The target is an ABC transporter ATP-binding protein from Methylophilaceae, or possibly one domain of it: MSETRQPVHRNLEGEQEYVAAISEVIEKAQRTLHIFDIDLSSAGYQSVQRYEALRDFMVRSRNSTLVFVLHDTAYFERYCPRLMNLLKLYSHRISVLQTQEQGRSANDPFLIADEMHYVHRFHADGTRSKVGWDDHAGASALDERFQQLLETAQPAVSATTLGL

The starting design was a 71-residue minibinder: SSLERIIERLSKRLQAIVLKIIKLSSKLRKSSDPDEKARLKAEIAEYEKLFDILEEEYLRAAEELAKEKAQ

Computed backbone of the complex, before any changes:
């Protein structure tokens, strides 16, 4: 109680700040990462840097888990081979799901770490986003949205589809 | 192979546990009843324990498969 960290948030503008904030939040993550995106075609998910950050997250704790919810998985499967390999290595702790029906209307990508750090892009086609640190209230609101997306989502990409 | 089938089954069970914990965590965040909160925390802890048990089994099966594929 007496050592409660103060929440910090910062508004971000443009892709470069958004990409950097994602890297910073992933670097800080210890146990959980929940990621909603349209298709991972932006924000650097095909890069070596993003792969290395996510790999480091997976090894940082034996019980760490990573969950992606995407509208479309084709770009991920086709153009993110390093992340596909990571999925293969950690298939028991990495899940990828595809949104269905009402969940497909979401258009505000977000990433949540450890139920307390996050990056929220207010619209996939927009330039404004927000990063939060030690912000349990903000992270909880986004995690509730994430759980709602999961309710209708279906498992997608599997290790057995690698190598087509 | 039978090992690949076992690994796939365990992987699906482990992924399902993760999703269940996410759902229970959502219920816990919404609850204002201390008794309900305590029950949800205990249920999450039981799923975390089950995850650890099944993960150990998964890792053993994956190691065995790697040995089979080595020359």
């Amino acid at each position: 109680m007496s050592e409660t960290r103060q929440p910090v948030h910062r508004n971000l503008e443009g892709e470069q700040e958004y990409v950097a904030a994602i890297s910073e939040v992933i670097e800080k993550a210890q146990r959980t990462l929940h990621i909603f995106d349209i298709d991972l075609s932006s924000a650097g998910y095909q890069s070596v840097q993003r792969y290395e950050a996510l790999r480091d997250f997976m090894v940082r704790s034996r019980n760490s888990t990573l969950v992606f919810v995407l509208h479309d998985t084709a770009y991920f499967e086709r153009y993110c081979p390093r992340l596909m390999n990571l999925l293969k290595l950690y298939s028991h702790r990495i899940s990828v799901l595809q949104t269905q029906e009402q969940g497909r209307s979401a258009n505000d990508p977000f990433l949540i770490a450890d139920e307390m750090h996050y990056v929220h892009r207010f619209h996939a086609d927009g330039t404004r986003s927000k990063v939060g640190w030690d912000d349990h209230a903000g992270a909880s609101a986004l995690d509730e949205r994430f759980q709602q997306l999961l309710e209708t989502a279906q498992p997608a990409v599997s290790a057995t589809t690698l190598g087509l | 192979s039978s090992l690949e089938r076992i690994i796939e089954r365990l992987s699906k069970r482990l992924q399902a546990i993760v999703l269940k914990i996410i759902k229970l965590s959502s219920k816990l965040r919404k609850s204002s009843d201390p008794d309900e909160k305590a029950r949800l925390k205990a249920e999450i802890a039981e799923y975390e324990k089950l995850f650890d048990i099944l993960e150990e089994e998964y890792l053993r099966a994956a190691e065995e498969l790697a040995k089979e594929k080595a020359q």

The site spans target strands bearing His34, Thr65, Val67 and Leu97, a loop containing Ser91, His92 and Arg93, and a helical stretch from Asp143 to Leu150. The binder's first helix lay across all three, while its second met the loop. Binding effects and structures described here were all computed, not measured. Each trial mutated the current lead, the best binder so far.

Trial 1 combined Glu8Asp, Gln15Arg and Ser26Tyr. Glu8 had grazed the target's Thr160, Gln15 had hydrogen-bonded to its Ser91 backbone, and Ser26 had bonded to its Glu144 and touched Gln147. Computed binding went up sharply, and all three mutations were kept. Arg15 retained the backbone bond while packing against target Ser91, His92 and Ser95, and Tyr26 lay over target Glu144 and Gln147. Asp8 made no steady contact. The larger side chains probably covered more surface, though their contributions cannot be separated.

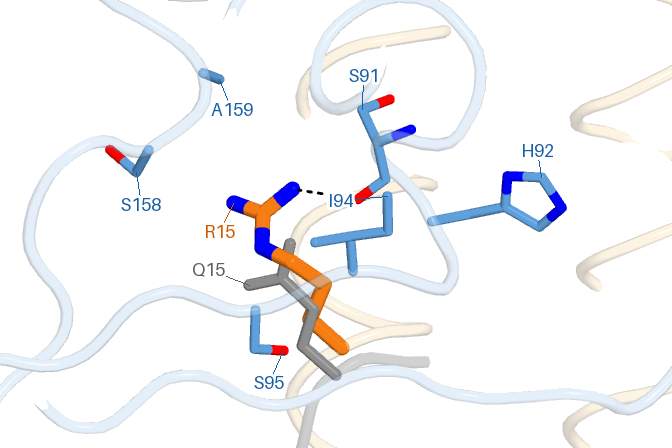
Gln15Arg beside target Ser91, His92 and Ser95, with the old side chain gray, the new one orange and target residues blue. Only one of the repeated predictions is pictured each time, with dashes for its possible hydrogen bonds; the text counts only contacts that most of the models share.

Trial 2 introduced Lys12Phe, Ile22Gln and Lys23Tyr. Lys12 had no steady partner, Ile22 rested on target His34, and Lys23 brushed target Gln147. The set was predicted to weaken binding greatly. Gln22 hydrogen-bonded to target His34 and reached Phe146, but neither new ring found a firm contact. Enclosing a polar amide may have cost more than its bond repaid.

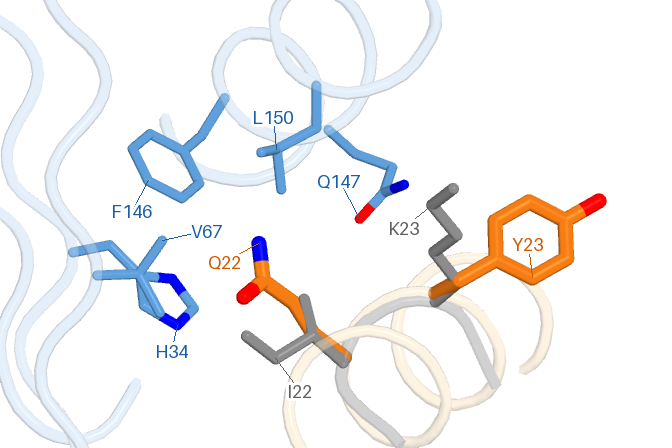
Ile22Gln and Lys23Tyr near target His34, Phe146 and Gln147.

Ser11Ala, Leu19Ile and Ile22Thr made up trial 3. On the target, Ser11 had touched Ser91, Leu19 had met Val67 and Leu97, and Ile22 had met His34. Predicted binding improved, and this variant became the current lead. Ala11 and Ile19 kept the same partners, while Thr22 made only glancing contacts. Lys23 now reached target Leu150, and Tyr26 reached target Asp143. Smaller side chains at 11 and 22 may have let the helix settle more favorably.

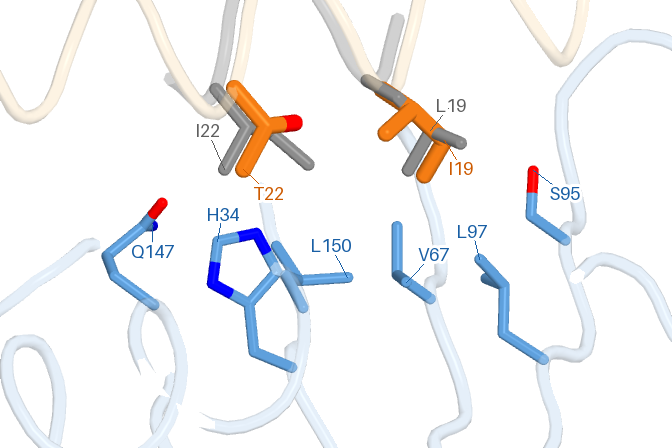
Leu19Ile and Ile22Thr among target His34, Val67, Leu97 and Leu150.

Trial 4 paired Tyr58Phe with Leu59Phe. Tyr58 had hydrogen-bonded to target Ser91 and leaned on His92, whereas Leu59 had no regular contact. Computed binding fell steeply. The hydrogen bond was gone, both rings pressed on target His92, and Ile19 lost target Leu97. Crowding by the added ring is one possibility, although this pair alone could not assign the blame.

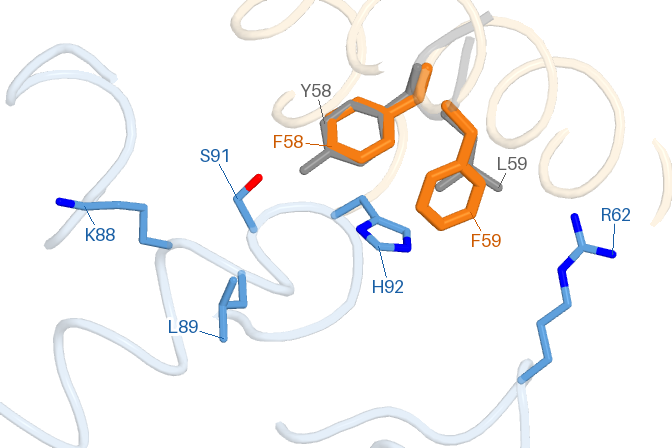
Tyr58Phe and Leu59Phe near target Ser91 and His92.

In trial 5 the mutations were Arg15Glu, Lys23Leu and Tyr58Met. Arg15 and Tyr58 had both engaged the target's Ser91 and His92, and Lys23 had touched its Leu150. The combination was predicted to impair binding severely, and no reliable bound arrangement emerged. A glutamate side chain cannot ordinarily donate a hydrogen bond to a backbone carbonyl as arginine can, which may have contributed.

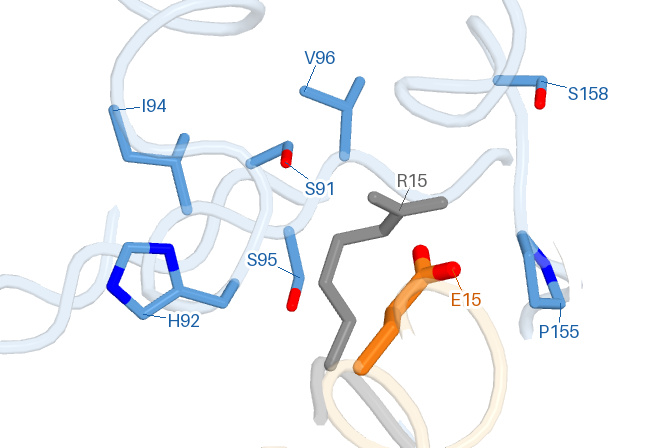
Arg15Glu with target Ser91, His92 and Ser95.

Trial 6 tested Asp8Thr and Leu14Gln. In the current lead, Asp8 sat against target Thr160 and Leu14 against target His92. Computed binding went down. Thr8 found no lasting partner, and although Gln14 still touched the histidine, Glu55 no longer packed on it. A polar amide plausibly makes a poorer cover for that ring than a hydrocarbon side chain.

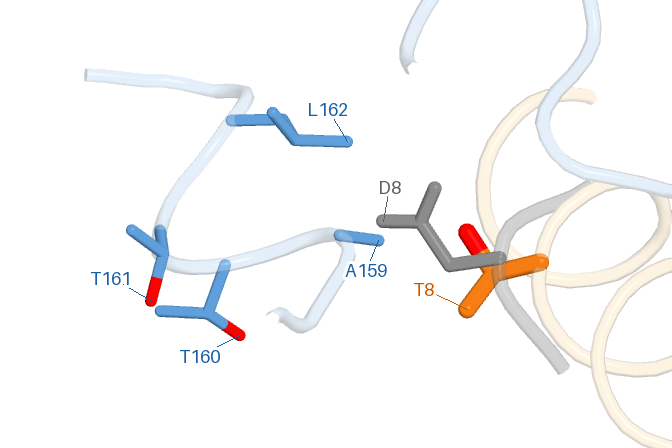
Asp8Thr near target Thr160 and Thr161.

Trial 7 brought together Glu4Thr, Phe51Trp and Tyr58His. On the target, Glu4 had touched Thr161, Phe51 had skimmed His92 and Arg93, and Tyr58 had engaged Ser91 and His92. These mutations were predicted to weaken binding. Thr4 kept its partner and Trp51 packed against target Arg93. His58 touched target His92 without bonding to Ser91, and Glu55 lost its hold on that same His92. Poorer enclosure of the loop may have outweighed the tryptophan contact.

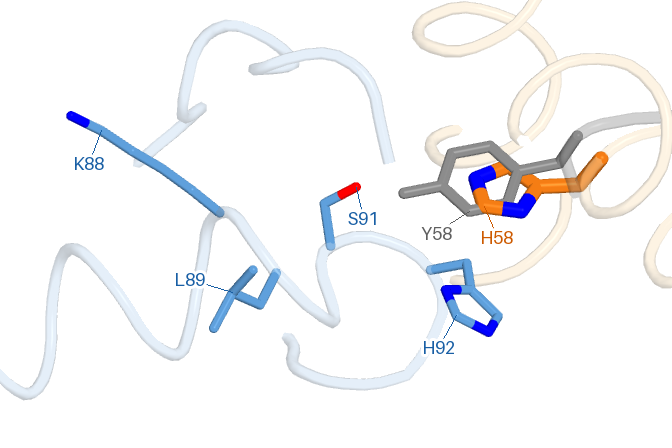
Tyr58His beside target Ser91 and His92.

Asp8Ala, Leu14Ile and Ile21Leu followed in trial 8. Asp8 had contacted target Thr160 and Leu14 target His92, while Ile21 had no steady partner. Predicted binding was essentially unchanged, so the current lead stayed. Ala8 met target Leu164 instead, Ile14 still covered the histidine, and Leu21 remained unengaged. The result suggested that position 14 accepts either hydrophobic isomer and that Asp8 is dispensable.

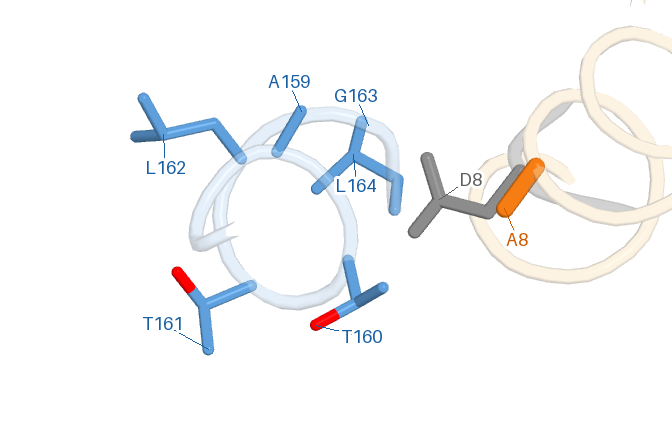
Asp8Ala near target Thr160 and Leu164.

Trial 9 comprised Asp8Ile, Thr22Ser and Arg29Tyr. Asp8 had touched target Thr160, Thr22 had grazed target His34, Gln147 and Leu150, and Arg29 had formed salt bridges with target Glu115 and Asp143. Computed binding dropped substantially. Ile8 reached target Leu164, Ser22 hydrogen-bonded to target Gln147, and Tyr29 shifted to target His136 and Ser140. Losing the positive charge beside the acidic patch was a likely cost, as was losing the contact between Lys23 and target Leu150.

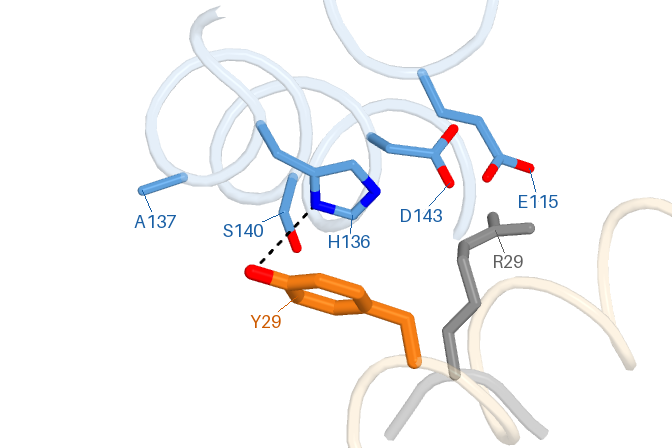
Arg29Tyr among target Glu115, His136, Ser140 and Asp143.

Trial 10 combined Tyr58Phe, at the residue that bonded to target Ser91 and touched His92, with Lys69Glu, at one lacking steady contact. Computed binding held about level. Phe58 stayed on target His92 without the hydrogen bond, and Glu69 found no partner. The hydroxyl therefore seemed expendable, which pointed to Leu59Phe, alone or in combination, as the trouble in trial 4.

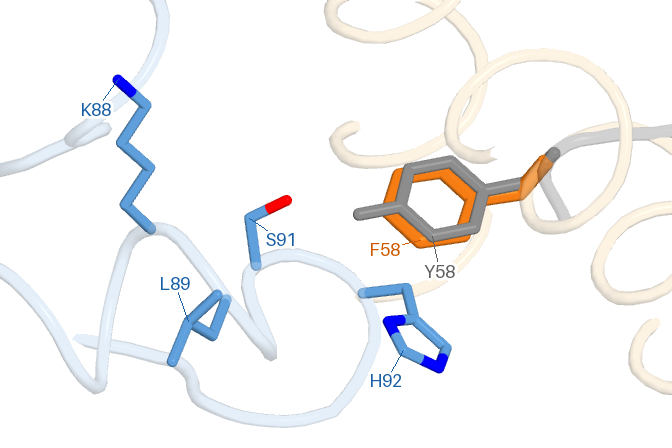
Tyr58Phe next to target Ser91 and His92.

Glu4Tyr and Tyr26Lys were examined in trial 11. Glu4 had rested on target Thr161, and Tyr26 across target Asp143, Glu144 and Gln147. The pair was predicted to weaken binding drastically, and the binder could not be placed with confidence. Lysine might seem a natural partner for those acids, but it may have packed poorly there. The bulky Tyr4 could also have been responsible.

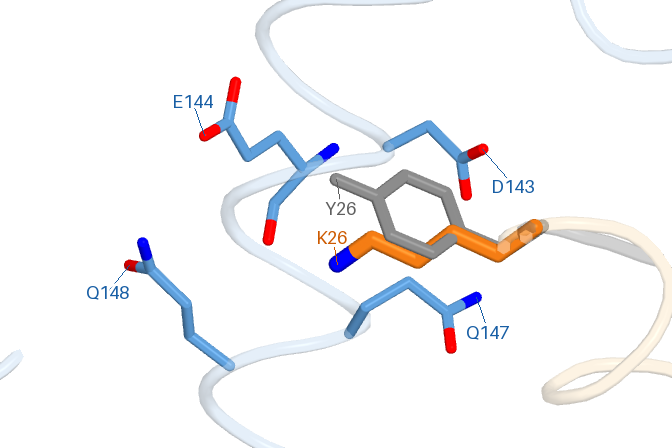
Tyr26Lys, with the variant laid onto the earlier design's pose, near target Asp143, Glu144 and Gln147.

Trial 12 introduced Glu4Lys, Phe51Lys and Tyr58Phe. The old residues had respectively touched the target's Thr161, brushed its His92 and Arg93, and engaged its Ser91 and His92. Little changed in predicted binding. Lys4 had no steady partner, Lys51 only grazed target Asn63, and Phe58 remained on target His92. Glu55 lost its contacts with that histidine, so these, like those of Glu4 and Phe51, appeared nonessential.

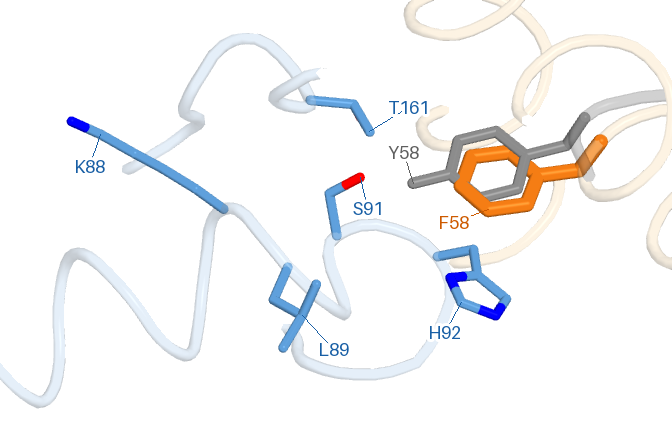
Tyr58Phe with target Leu89, Ser91 and His92.

Trial 13 carried Lys23Ile, Arg29Gln and Glu55Met. On the target, Lys23 had met Leu150, Arg29 had paired with Glu115 and Asp143, and Glu55 had hydrogen-bonded to His92. Computed binding went down markedly. Ile23 moved to target Gln147 and Met55 lay against target His92 and Arg93, but Gln29 merely skimmed target Ser140. As in trial 9, the missing salt bridges offered a plausible explanation.

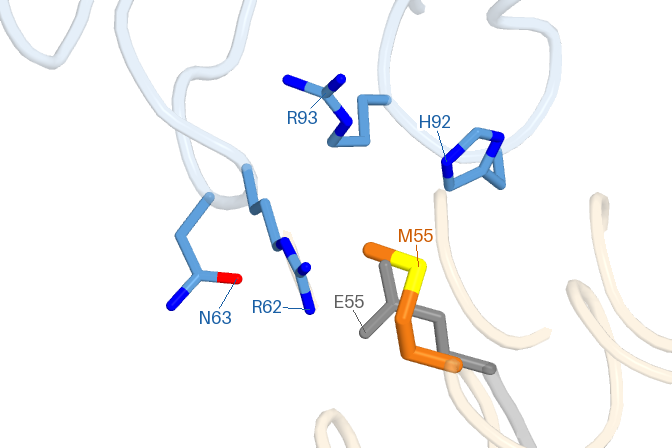
Glu55Met beside target His92 and Arg93.

Ser1Thr, Glu4Gln and Lys30Arg formed trial 14. Ser1 had no steady contact, Glu4 touched target Thr161, and Lys30 lightly met target Glu144. The mutations were predicted to impair binding. Gln4 only brushed target Leu162, Thr1 and Arg30 were unengaged, and Ile19 lost target Leu97. Similar losses had been tolerated in trial 12, so the contacts did not explain the decline.

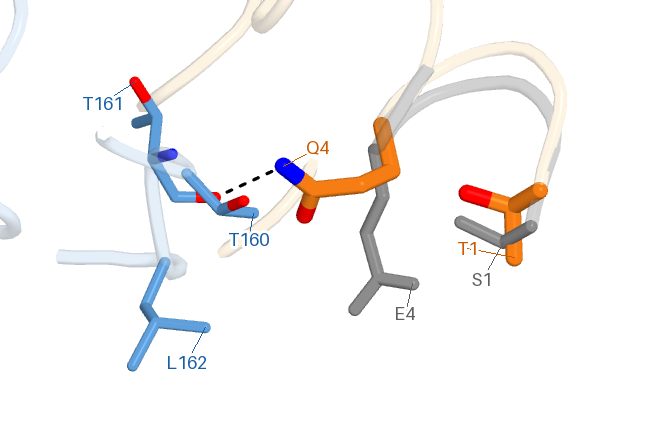
Glu4Gln and Ser1Thr near target Thr161 and Leu162.

Trial 15 paired Tyr26Val with Glu55Leu. Tyr26 had covered target Asp143, Glu144 and Gln147, and Glu55 had bonded to target His92. Computed binding stayed much the same. Val26 kept the tyrosine's partners, Leu55 turned to target Arg62, and Thr22 packed against target Leu150. Position 26 apparently needed no aromatic ring, since a compact hydrophobic side chain could reach the same surface.

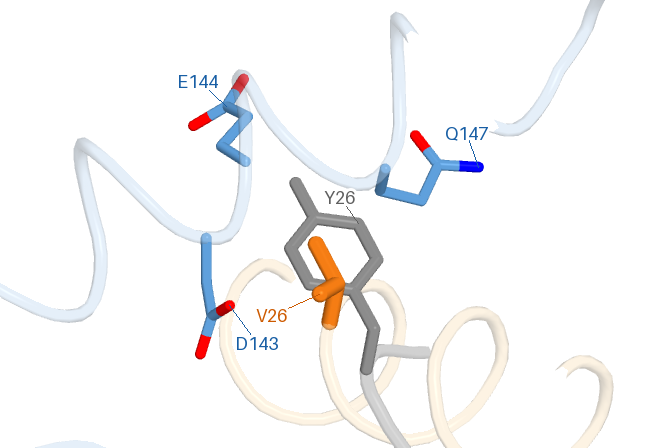
Tyr26Val against target Asp143, Glu144 and Gln147.

Trial 16 combined Tyr58Phe with Ala62Arg. Tyr58 had engaged target Ser91 and His92, while Ala62 had no steady contact. The pair was predicted to strengthen binding and was carried into the current lead. Phe58 stayed on target His92, and the binder's new Arg62 hydrogen-bonded to the backbone of target Leu89. Because Tyr58Phe had brought no gain in its earlier combinations, the arginine's reach was the likelier source of improvement.

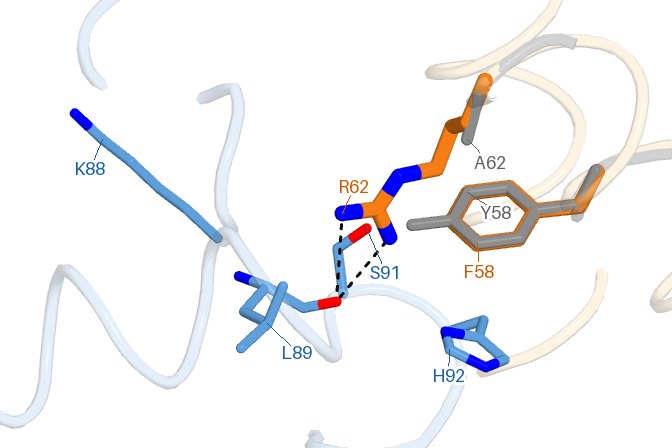
Tyr58Phe and Ala62Arg near target Leu89, Ser91 and His92.

Trial 17 tested Arg15Thr, Arg29Asn and Phe58His. On the target, Arg15 had gripped the Ser91 region, Arg29 had paired with Glu115 and Asp143, and Phe58 had covered His92. Computed binding fell heavily, and no dependable complex was obtained. Shortening both arginines probably removed anchors at opposite ends of the site, though no single mutation could be blamed.

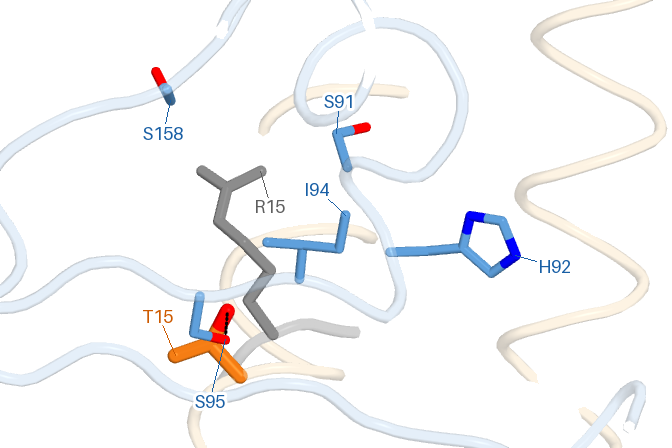
Arg15Thr near target Ser91, His92 and Ser95.

The best design overall came from trial 16. It carried Glu8Asp, Ser11Ala, Gln15Arg, Leu19Ile, Ile22Thr, Ser26Tyr, Tyr58Phe and Ala62Arg, had a confidently modelled interface, and was predicted to bind far better than the starting design.

Its sequence was: SSLERIIDRLAKRLRAIVIKITKLSYKLRKSSDPDEKARLKAEIAEYEKLFDILEEEFLRAREELAKEKAQ

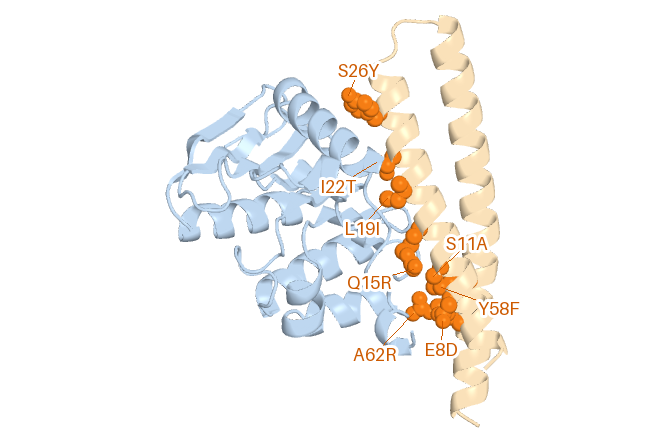
The whole final complex, with the target pale blue, the binder pale orange and side chains differing from the start as orange spheres.

For this target, the predictions favor long hydrogen-bond donors that reach exposed backbone: binder Arg15 at target Ser91, and binder Arg62 at target Leu89. They also favor a positive charge at binder position 29, facing target Glu115 and Asp143. Every variant that replaced Arg15 or Arg29 fared far worse, although each carried other mutations too.

Between these anchors, the predictions favor nonpolar packing. Leucine or isoleucine at 14 and phenylalanine or tyrosine at 58 suit target His92, while Val18 and Ile19 meet target Thr65 and Val67. Tyrosine or valine at 26 covers the target helix around Glu144, and the best design has a small alanine at 11, threonine at 22 and a lysine at 23 lying against target Leu150.

Choices to avoid, with the caution that all were tested in combinations, include glutamine at 14, glutamine or serine at 22, lysine at 26, histidine or methionine at 58, and an extra ring at 59. A new hydrogen bond did not by itself ensure better predicted binding, as both of those substitutions at 22 gained one in variants that fared far worse.